The starting design is a 69-residue minibinder that lays two helices against its target, a HIRAN domain-containing protein from Bacillales.

Target sequence: MGSSGYGAFGNYKQEGNEDLCFNEIKDVALEDVSRQEYLQNKGRLPVLMEEVCVMDSLHNKRIAVKSVHENLLIGYLPTTYSYLLSCMKKGIRYFGQVNYSTESPIPIVKVTLNAED

Starting binder: SRTRRKLIRRQAYFKRTTARYKRLIKESTDRLQKASLQRNFRLFIKRNTRIIRNLKRKLIRDIARNGPN

Backbone model:
């Protein structure tokens, strides 16, 4: 199997593997920001450094990120972060801040997230 | 202990994020952005000092409950 070599490299990470759940998730562009509560209700994007957290339950079957202070959904994590579901089932939660926010030419919000058990 | 690990992680996050806020505020040339950063910095400090205080209190209670043994 061609992918078993990846498994071998992945094994040492999996063996000590709270590291994967505890890796910083840096500069992640949120999806569907233009359709969500935050923009719709506030008429603006979240501001730089605004505190955020991953919501405790899925929204629209997606992992959603909300503003801590405004308590409004900002957008979704890309599906490449679906592995966080297994971390969250273990009780790990994710929090951080907006580190990039621009409205033009299209809305883009990027966040950096850190784990907390 | 779990509470001690949460405290250490939250304190580290608080320290590095405080440093980032200070740099961004110092470097900001836009008056409205600087004011927004300063307001959010105050909210960040208020929230995170409360979280740290609560973790410290829980850790003290955990130690008292378990005793020296």
């Amino acid at each position: 199997m061609g992918s078993s070599g990846y498994g071998a490299f992945g094994n040492y990470k999996q063996e000590g593997n709270e590291d994967l759940c505890f890796n910083e998730i840096k500069d992640v562009a949120l999806e569907d920001v233009s359709r969500q509560e935050y923009l719709q209700n506030k008429g603006r994007l979240p501001v730089l450094m605004e505190e955020v957290c991953v919501m405790d339950s899925l929204h629209n079957k997606r992992i959603a990120v909300k503003s801590v202070h405004e308590n409004l959904l900002i957008g979704y994590l890309p599906t490449t972060y679906s592995y966080l579901l297994s971390c969250m089932k273990k009780g790990i939660r994710y929090f951080g801040q907006v580190n990039y926010s621009t409205e033009s030419p299209i809305p883009i919000v990027k966040v950096t997230l850190n784990a907390e058990d | 202990s779990r509470t001690r690990r949460k405290l250490i992680r939250r304190q580290a996050y608080f320290k590095r994020t405080t440093a980032r806020y200070k740099r961004l505020i110092k470097e900001s040339t836009d008056r409205l952005q600087k004011a927004s950063l300063q307001r959010n910095f105050r909210l960040f400090i208020k929230r995170n000092t409360r979280i740290i205080r609560n973790l410290k209190r829980k850790l003290i209670r955990d130690i008292a409950r378990n005793g020296p043994n």

Helix 1 brings basic side chains to target E116 and D117, sets Y13 against target F95 and Q97, and reaches target M49 with R20, Y21 and L24. Helix 2 runs past target L48, M49, E51, V68 and H69. Every structure and binding effect described here is predicted by computation, not measured.

Problem: What does F44H+N48Y, in helix 2, do to the starting design?

Solution: Computed binding goes down. F44 rests against target E51, whereas H44 finds no lasting partner. Y48 keeps the hydrogen bond that N48 makes to the same glutamate and adds packing, so preserving that bond is apparently not enough.

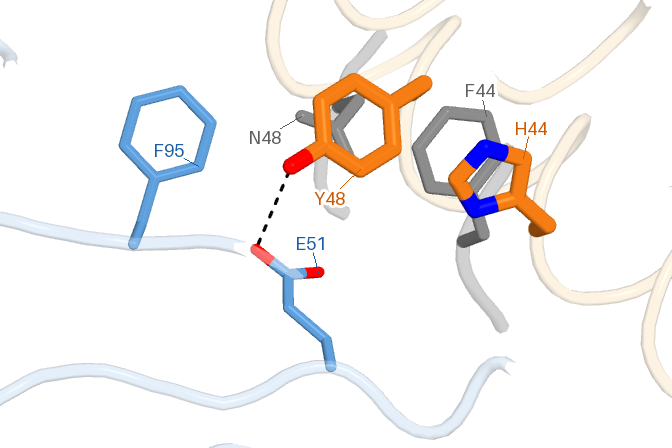
F44H+N48Y near target E51 and F95, with old side chains gray, new ones orange and target residues blue. Dashes in these pictures mark polar contacts in a single prediction; the text follows the consensus of the predictions, so the two can differ.

Problem: How does Y13F+R16K+L43K+R47Y, spanning both helices, fare?

Solution: Predicted affinity decreases sharply, and the candidate cannot be placed reliably. Originally, Y13 and R16 hydrogen-bond to target Q97 and N114, L43 touches target H69, and R47 pairs with target E51. Phenylalanine lacks the hydroxyl for the first of these bonds, but no single mutation can be blamed.

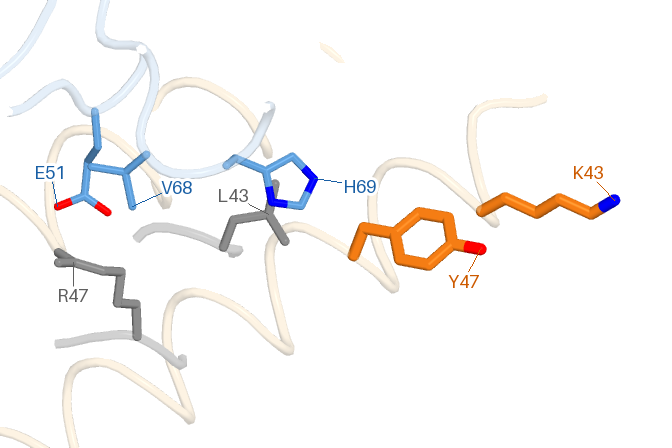
L43K+R47Y overlaid on the earlier pose, with target E51, V68 and H69.

Problem: What happens with Y21F+R47Y?

Solution: The pair is predicted to destabilize the complex greatly, leaving no dependable pose. It removes the hydroxyl that bonds to the backbone of target M49 and the charge that pairs with target E51. Their separate costs are unknown.

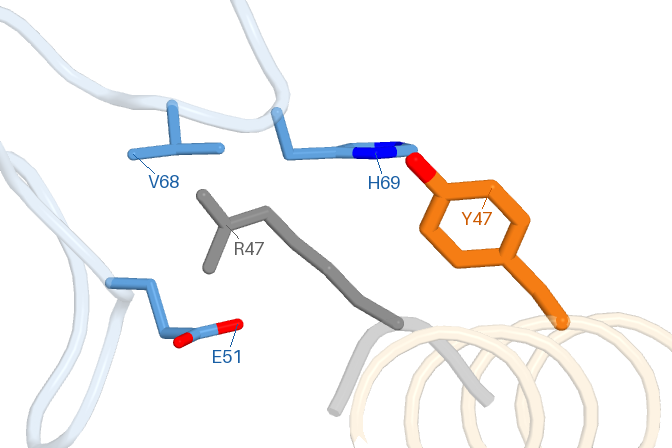
R47Y on the earlier pose, beside target E51, V68 and H69.

Problem: Where does R10H+Y13K+Y21F+L37Y take the design?

Solution: Computed binding goes far down, and the binder shifts. H10 only grazes target A115, giving up the arginine's salt bridge to target E116. K13 lies against target N114 instead of F95 and Q97. F21 still meets target M49 but without a hydrogen bond, while Y37 keeps only target L48. Losing several anchors along helix 1 may explain the movement.

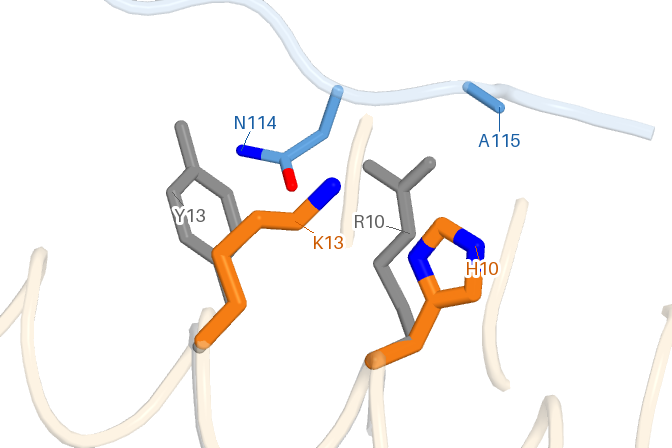
R10H+Y13K with target N114 and A115, the old binder overlaid on the new pose.

Problem: Does R5Q+Y21V help or hurt?

Solution: Predicted affinity decreases. Neutral Q5 loses the salt bridge to target D117. V21 still touches target M49 but cannot bond to its backbone, and binder R20 and L24 lose hold of that methionine. Either mutation could be responsible.

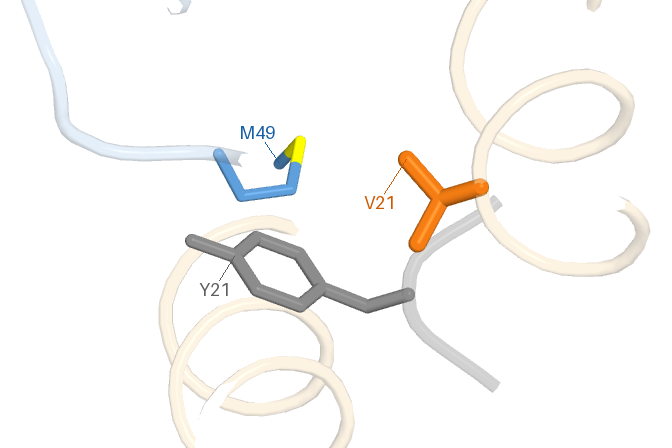
Y21V beside target M49.

Problem: What if two arginines become nonpolar, in R20A+R47I?

Solution: Computed binding falls steeply, and no trustworthy pose emerges. Alanine is probably too short to cover target M49 as R20 does, and isoleucine cannot form a salt bridge with target E51, though neither effect is isolated.

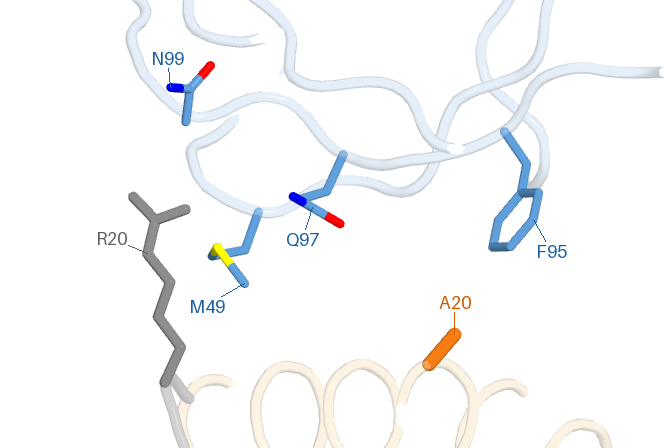
R20A on the earlier pose, with target M49, F95, Q97 and N99.

Problem: How does the complex respond to K6H+R10N+R20V+L37M?

Solution: The set is predicted to destabilize it severely, and the binder's position becomes uncertain. K6 and R10 normally meet target D117 and E116, while R20 and L37 touch target M49. Stripping positive charge from beside the acidic pair is one plausible cause.

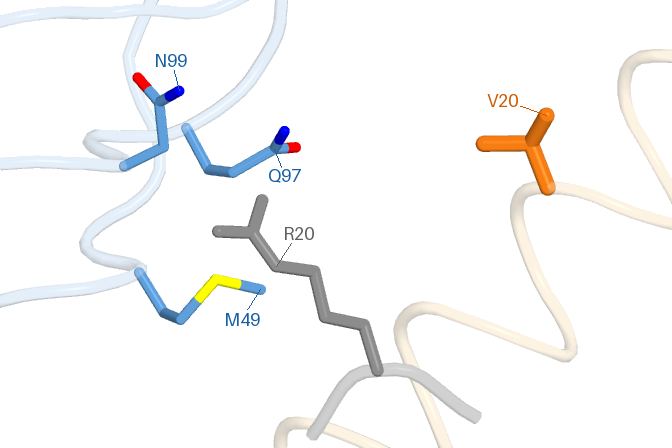
R20V on the earlier pose, near target M49, Q97 and N99.

Problem: What comes of K6R+L43K?

Solution: Predicted affinity increases, and this becomes the best design so far. R6 keeps the lysine's contact with target D117 and adds a salt bridge to target E116, plausibly because its broad guanidinium group suits neighboring carboxylates. K43 only brushes target H69, where leucine sits more snugly. The contacts point to R6, although the mutations are not tested apart. Both carry forward.

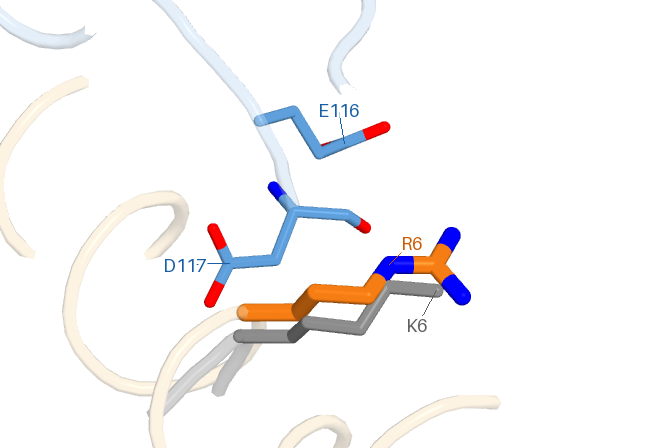
K6R beside target E116 and D117.

Problem: On this new background, what does R16H+R20H do?

Solution: Computed binding drops a long way, with no reliable placement. Histidine is shorter than arginine and mostly neutral, so it may reproduce neither R16's hydrogen bond to target N114 nor R20's contact with target M49.

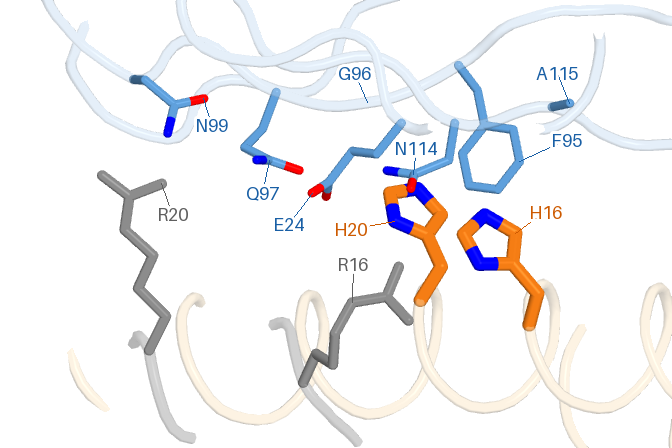
R16H+R20H on the earlier pose, with target residues including F95, Q97 and N114.

Problem: How about R2K+S36Q+F44H+N48I?

Solution: Predicted affinity decreases greatly. K2 still touches target D117, and Q36 firms up a glancing contact with target V47. At target E51, H44 trades packing for a hydrogen bond while I48 loses the asparagine's bond. Binder Y21 also loses its bond to the backbone of target M49. The gains apparently do not cover these losses.

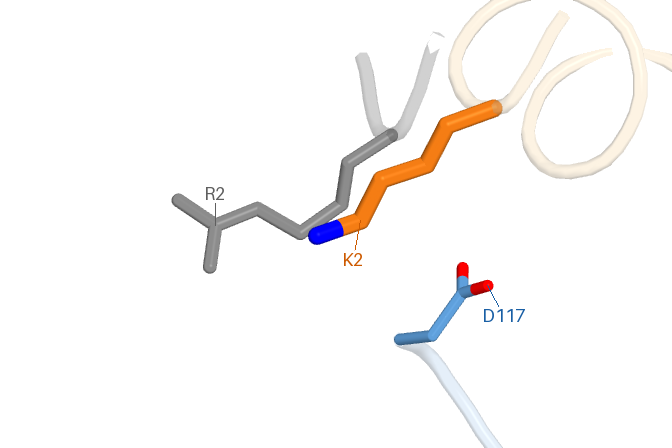
R2K beside target D117.

Problem: What is the effect of R5Q+L24M?

Solution: It is predicted to destabilize the complex strongly. M24 keeps the leucine's contact with target M49 and also reaches target L48, but Q5 gives up the salt bridge to target D117. Both candidates containing R5Q lose ground, suggesting that this charge matters.

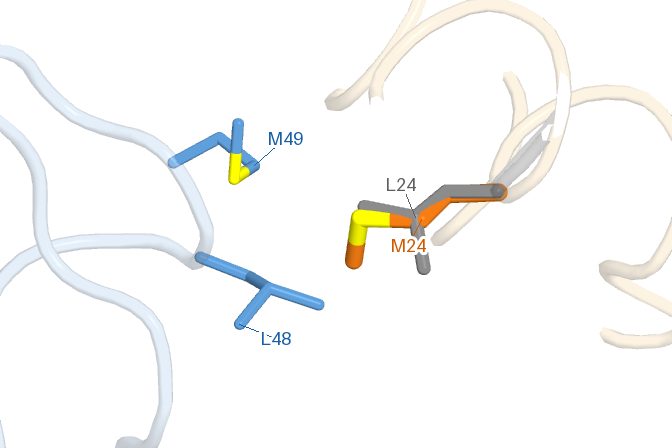
L24M with target L48 and M49.

Problem: What follows from R9I+R10N+Y21F+R47W?

Solution: Computed binding goes down sharply, and the pose is unresolved. The mutations replace R9, which leans on target F22, and remove the groups that bond to target E116, M49 and E51. Nonpolar bulk seems a poor substitute for this whole polar network.

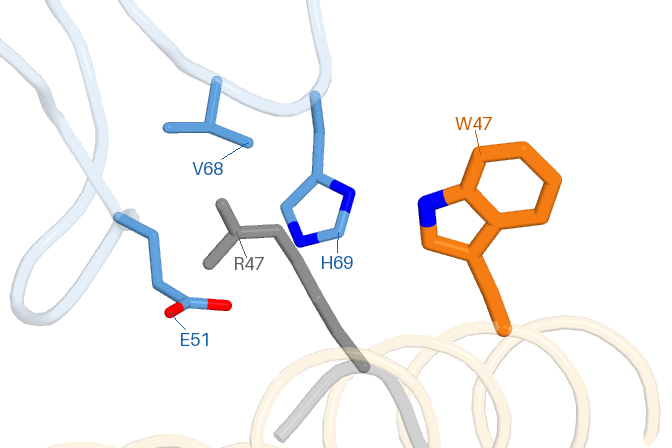
R47W on the earlier pose, with target E51, V68 and H69.

Problem: Which way does R9L+R16A move the design?

Solution: Predicted affinity decreases steeply. Neither new side chain holds the target, so R9's contact with target F22 and R16's bond to target N114 disappear. The binder shifts, and R6 switches its salt bridge from target E116 to D117. The replaced arginines may help keep helix 1 in register.

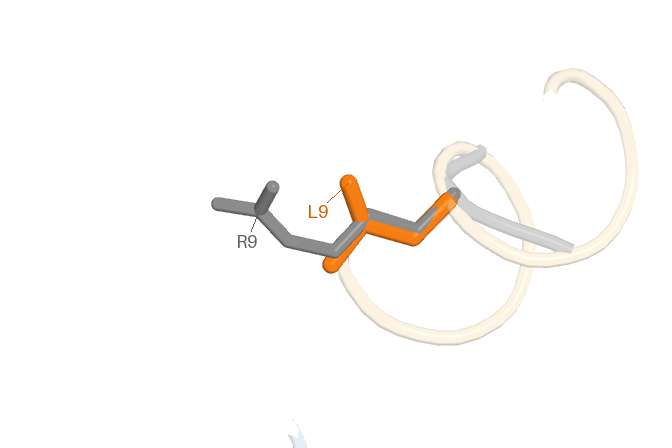
R9L, with the old binder overlaid on the new pose and no target residue near enough to draw.

Problem: What should we expect from I8K+K15A+R47Y+P68F?

Solution: Computed binding goes far down, with no credible pose. Of the replaced residues, only R47 steadily touches the target, at E51 and V68. That makes it a tempting suspect, but the contacts cannot establish the cause.

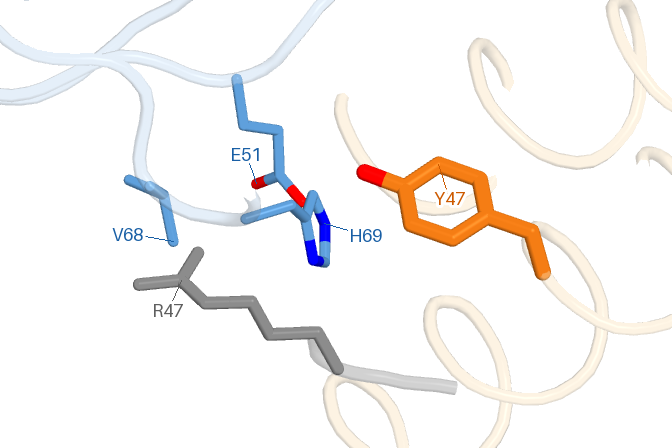
R47Y overlaid on the earlier pose, near target E51, V68 and H69.

Problem: And from I8K+N40L+R47Y+L55I?

Solution: This candidate is predicted to stabilize the complex, and all its mutations enter the best design so far. N40 merely skims target V47 and L48, whereas L40 settles against target E50. Y47 gives up the salt bridge to target E51 but lies against target V68 and H69, a reasonable home for an aromatic ring. Binder K43 now meets that histidine too, while K8 and I55 make no lasting contact. The previous candidate shares I8K+R47Y, so the accompanying mutations evidently decide the outcome.

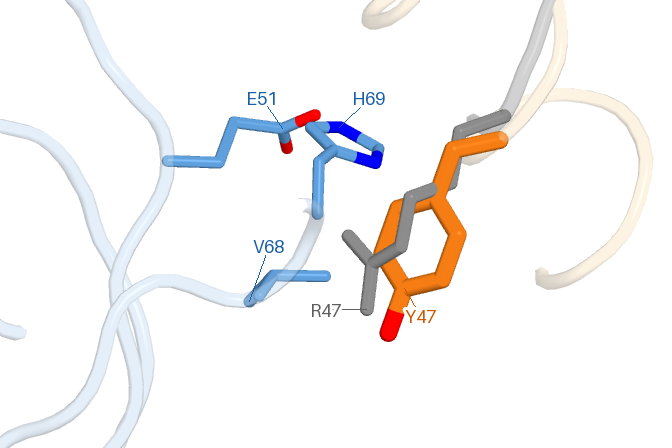
R47Y with target E51, V68 and H69.

Problem: What if K43L+Y47R restores two original residues?

Solution: Predicted affinity is essentially unchanged, so K43 and Y47 stay. Leucine touches target H69 as lysine does, and R47 regains the salt bridge to target E51 while leaving the histidine. The pairs seem interchangeable here, hinting that the preceding gain owes something to L40 or the noncontacting mutations.

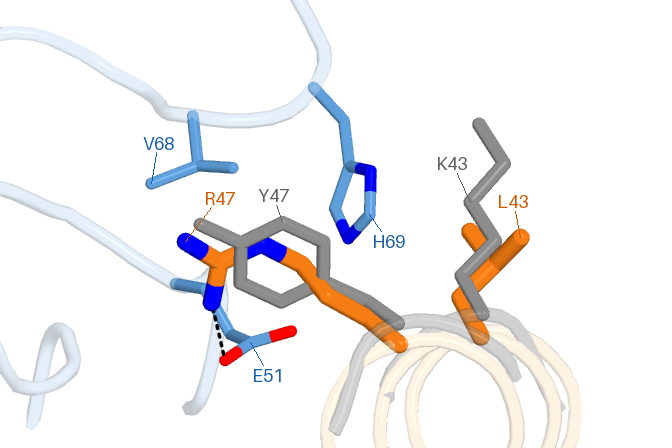
K43L+Y47R with target E51, V68 and H69.

Problem: How does Y13F+R20Y compare?

Solution: Computed binding falls heavily, and the binder has no well-defined placement. Y13 lies on target F95 and G96 and bonds to target Q97 through the hydroxyl that phenylalanine lacks. A rigid ring at position 20 may also suit target M49 less well than flexible arginine.

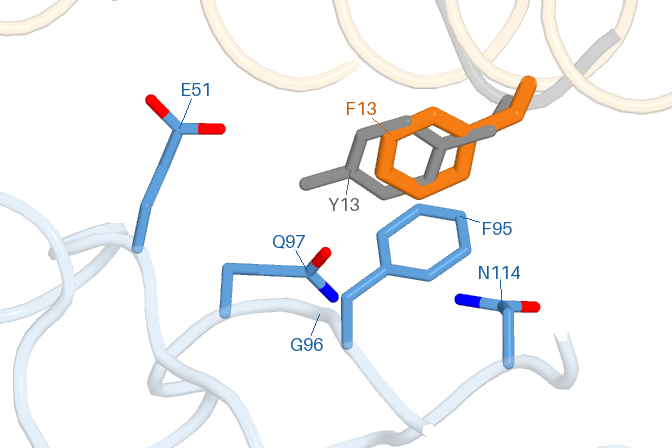
Y13F on the earlier pose, with target residues including F95, G96 and Q97.

Problem: What does K15V+S36T+D62E+P68F bring?

Solution: Computed binding stays about level, and the mutations are not kept. Binder positions 15, 62 and 68 have no steady target contact before or after, and T36 skims target V47 as serine does. L40 loses its contact with target E50 at no evident cost, so that contact alone probably does not explain the earlier gain.

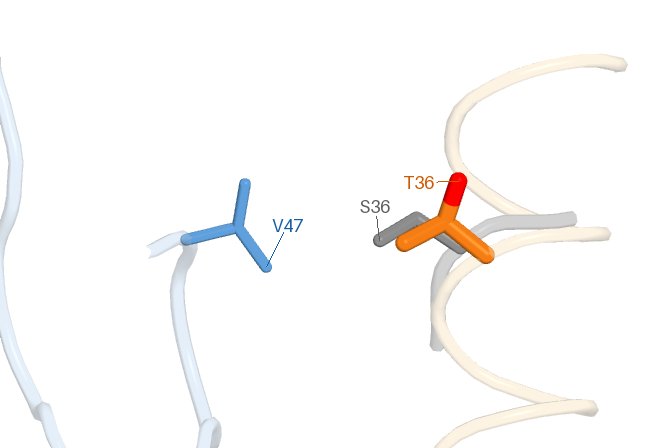
S36T beside target V47.

The best design overall carries K6R+I8K+N40L+L43K+R47Y+L55I. Its interface is confidently modelled, and its predicted affinity is far above that of the start.

Final binder: SRTRRRLKRRQAYFKRTTARYKRLIKESTDRLQKASLQRLFRKFIKYNTRIIRNIKRKLIRDIARNGPN

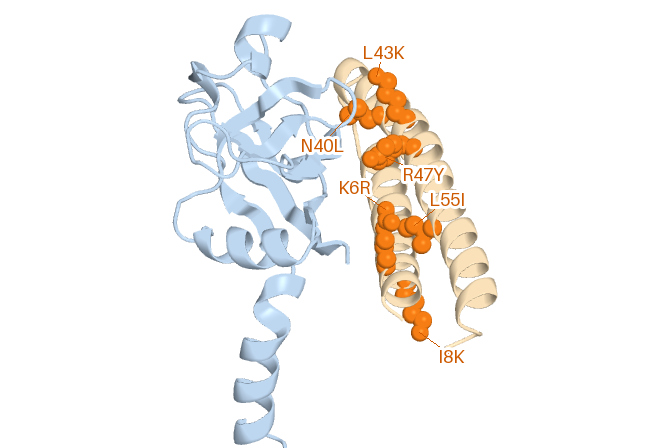
The final complex, with the target pale blue, the binder pale orange and side chains that differ from the start as orange spheres.

The predictions favor long, basic side chains at binder positions 5, 6 and 10, facing target E116 and D117. They also favor R9 against target F22, R16 bonding to target N114, and tyrosines at 13 and 21, whose hydroxyls reach target Q97 and the M49 backbone. Binder R20, L24 and L37 complete the cover over that methionine.

On helix 2, they favor keeping F44 and N48 at target E51, and leucine at 40 belongs to a favorable combination. Near target V68 and H69, either K43 with Y47 or L43 with R47 serves. The changes to avoid are removing helix 1's interface arginines or tyrosine hydroxyls, and replacing F44 and N48 together. Since every candidate combines mutations, these preferences at individual positions remain inferences.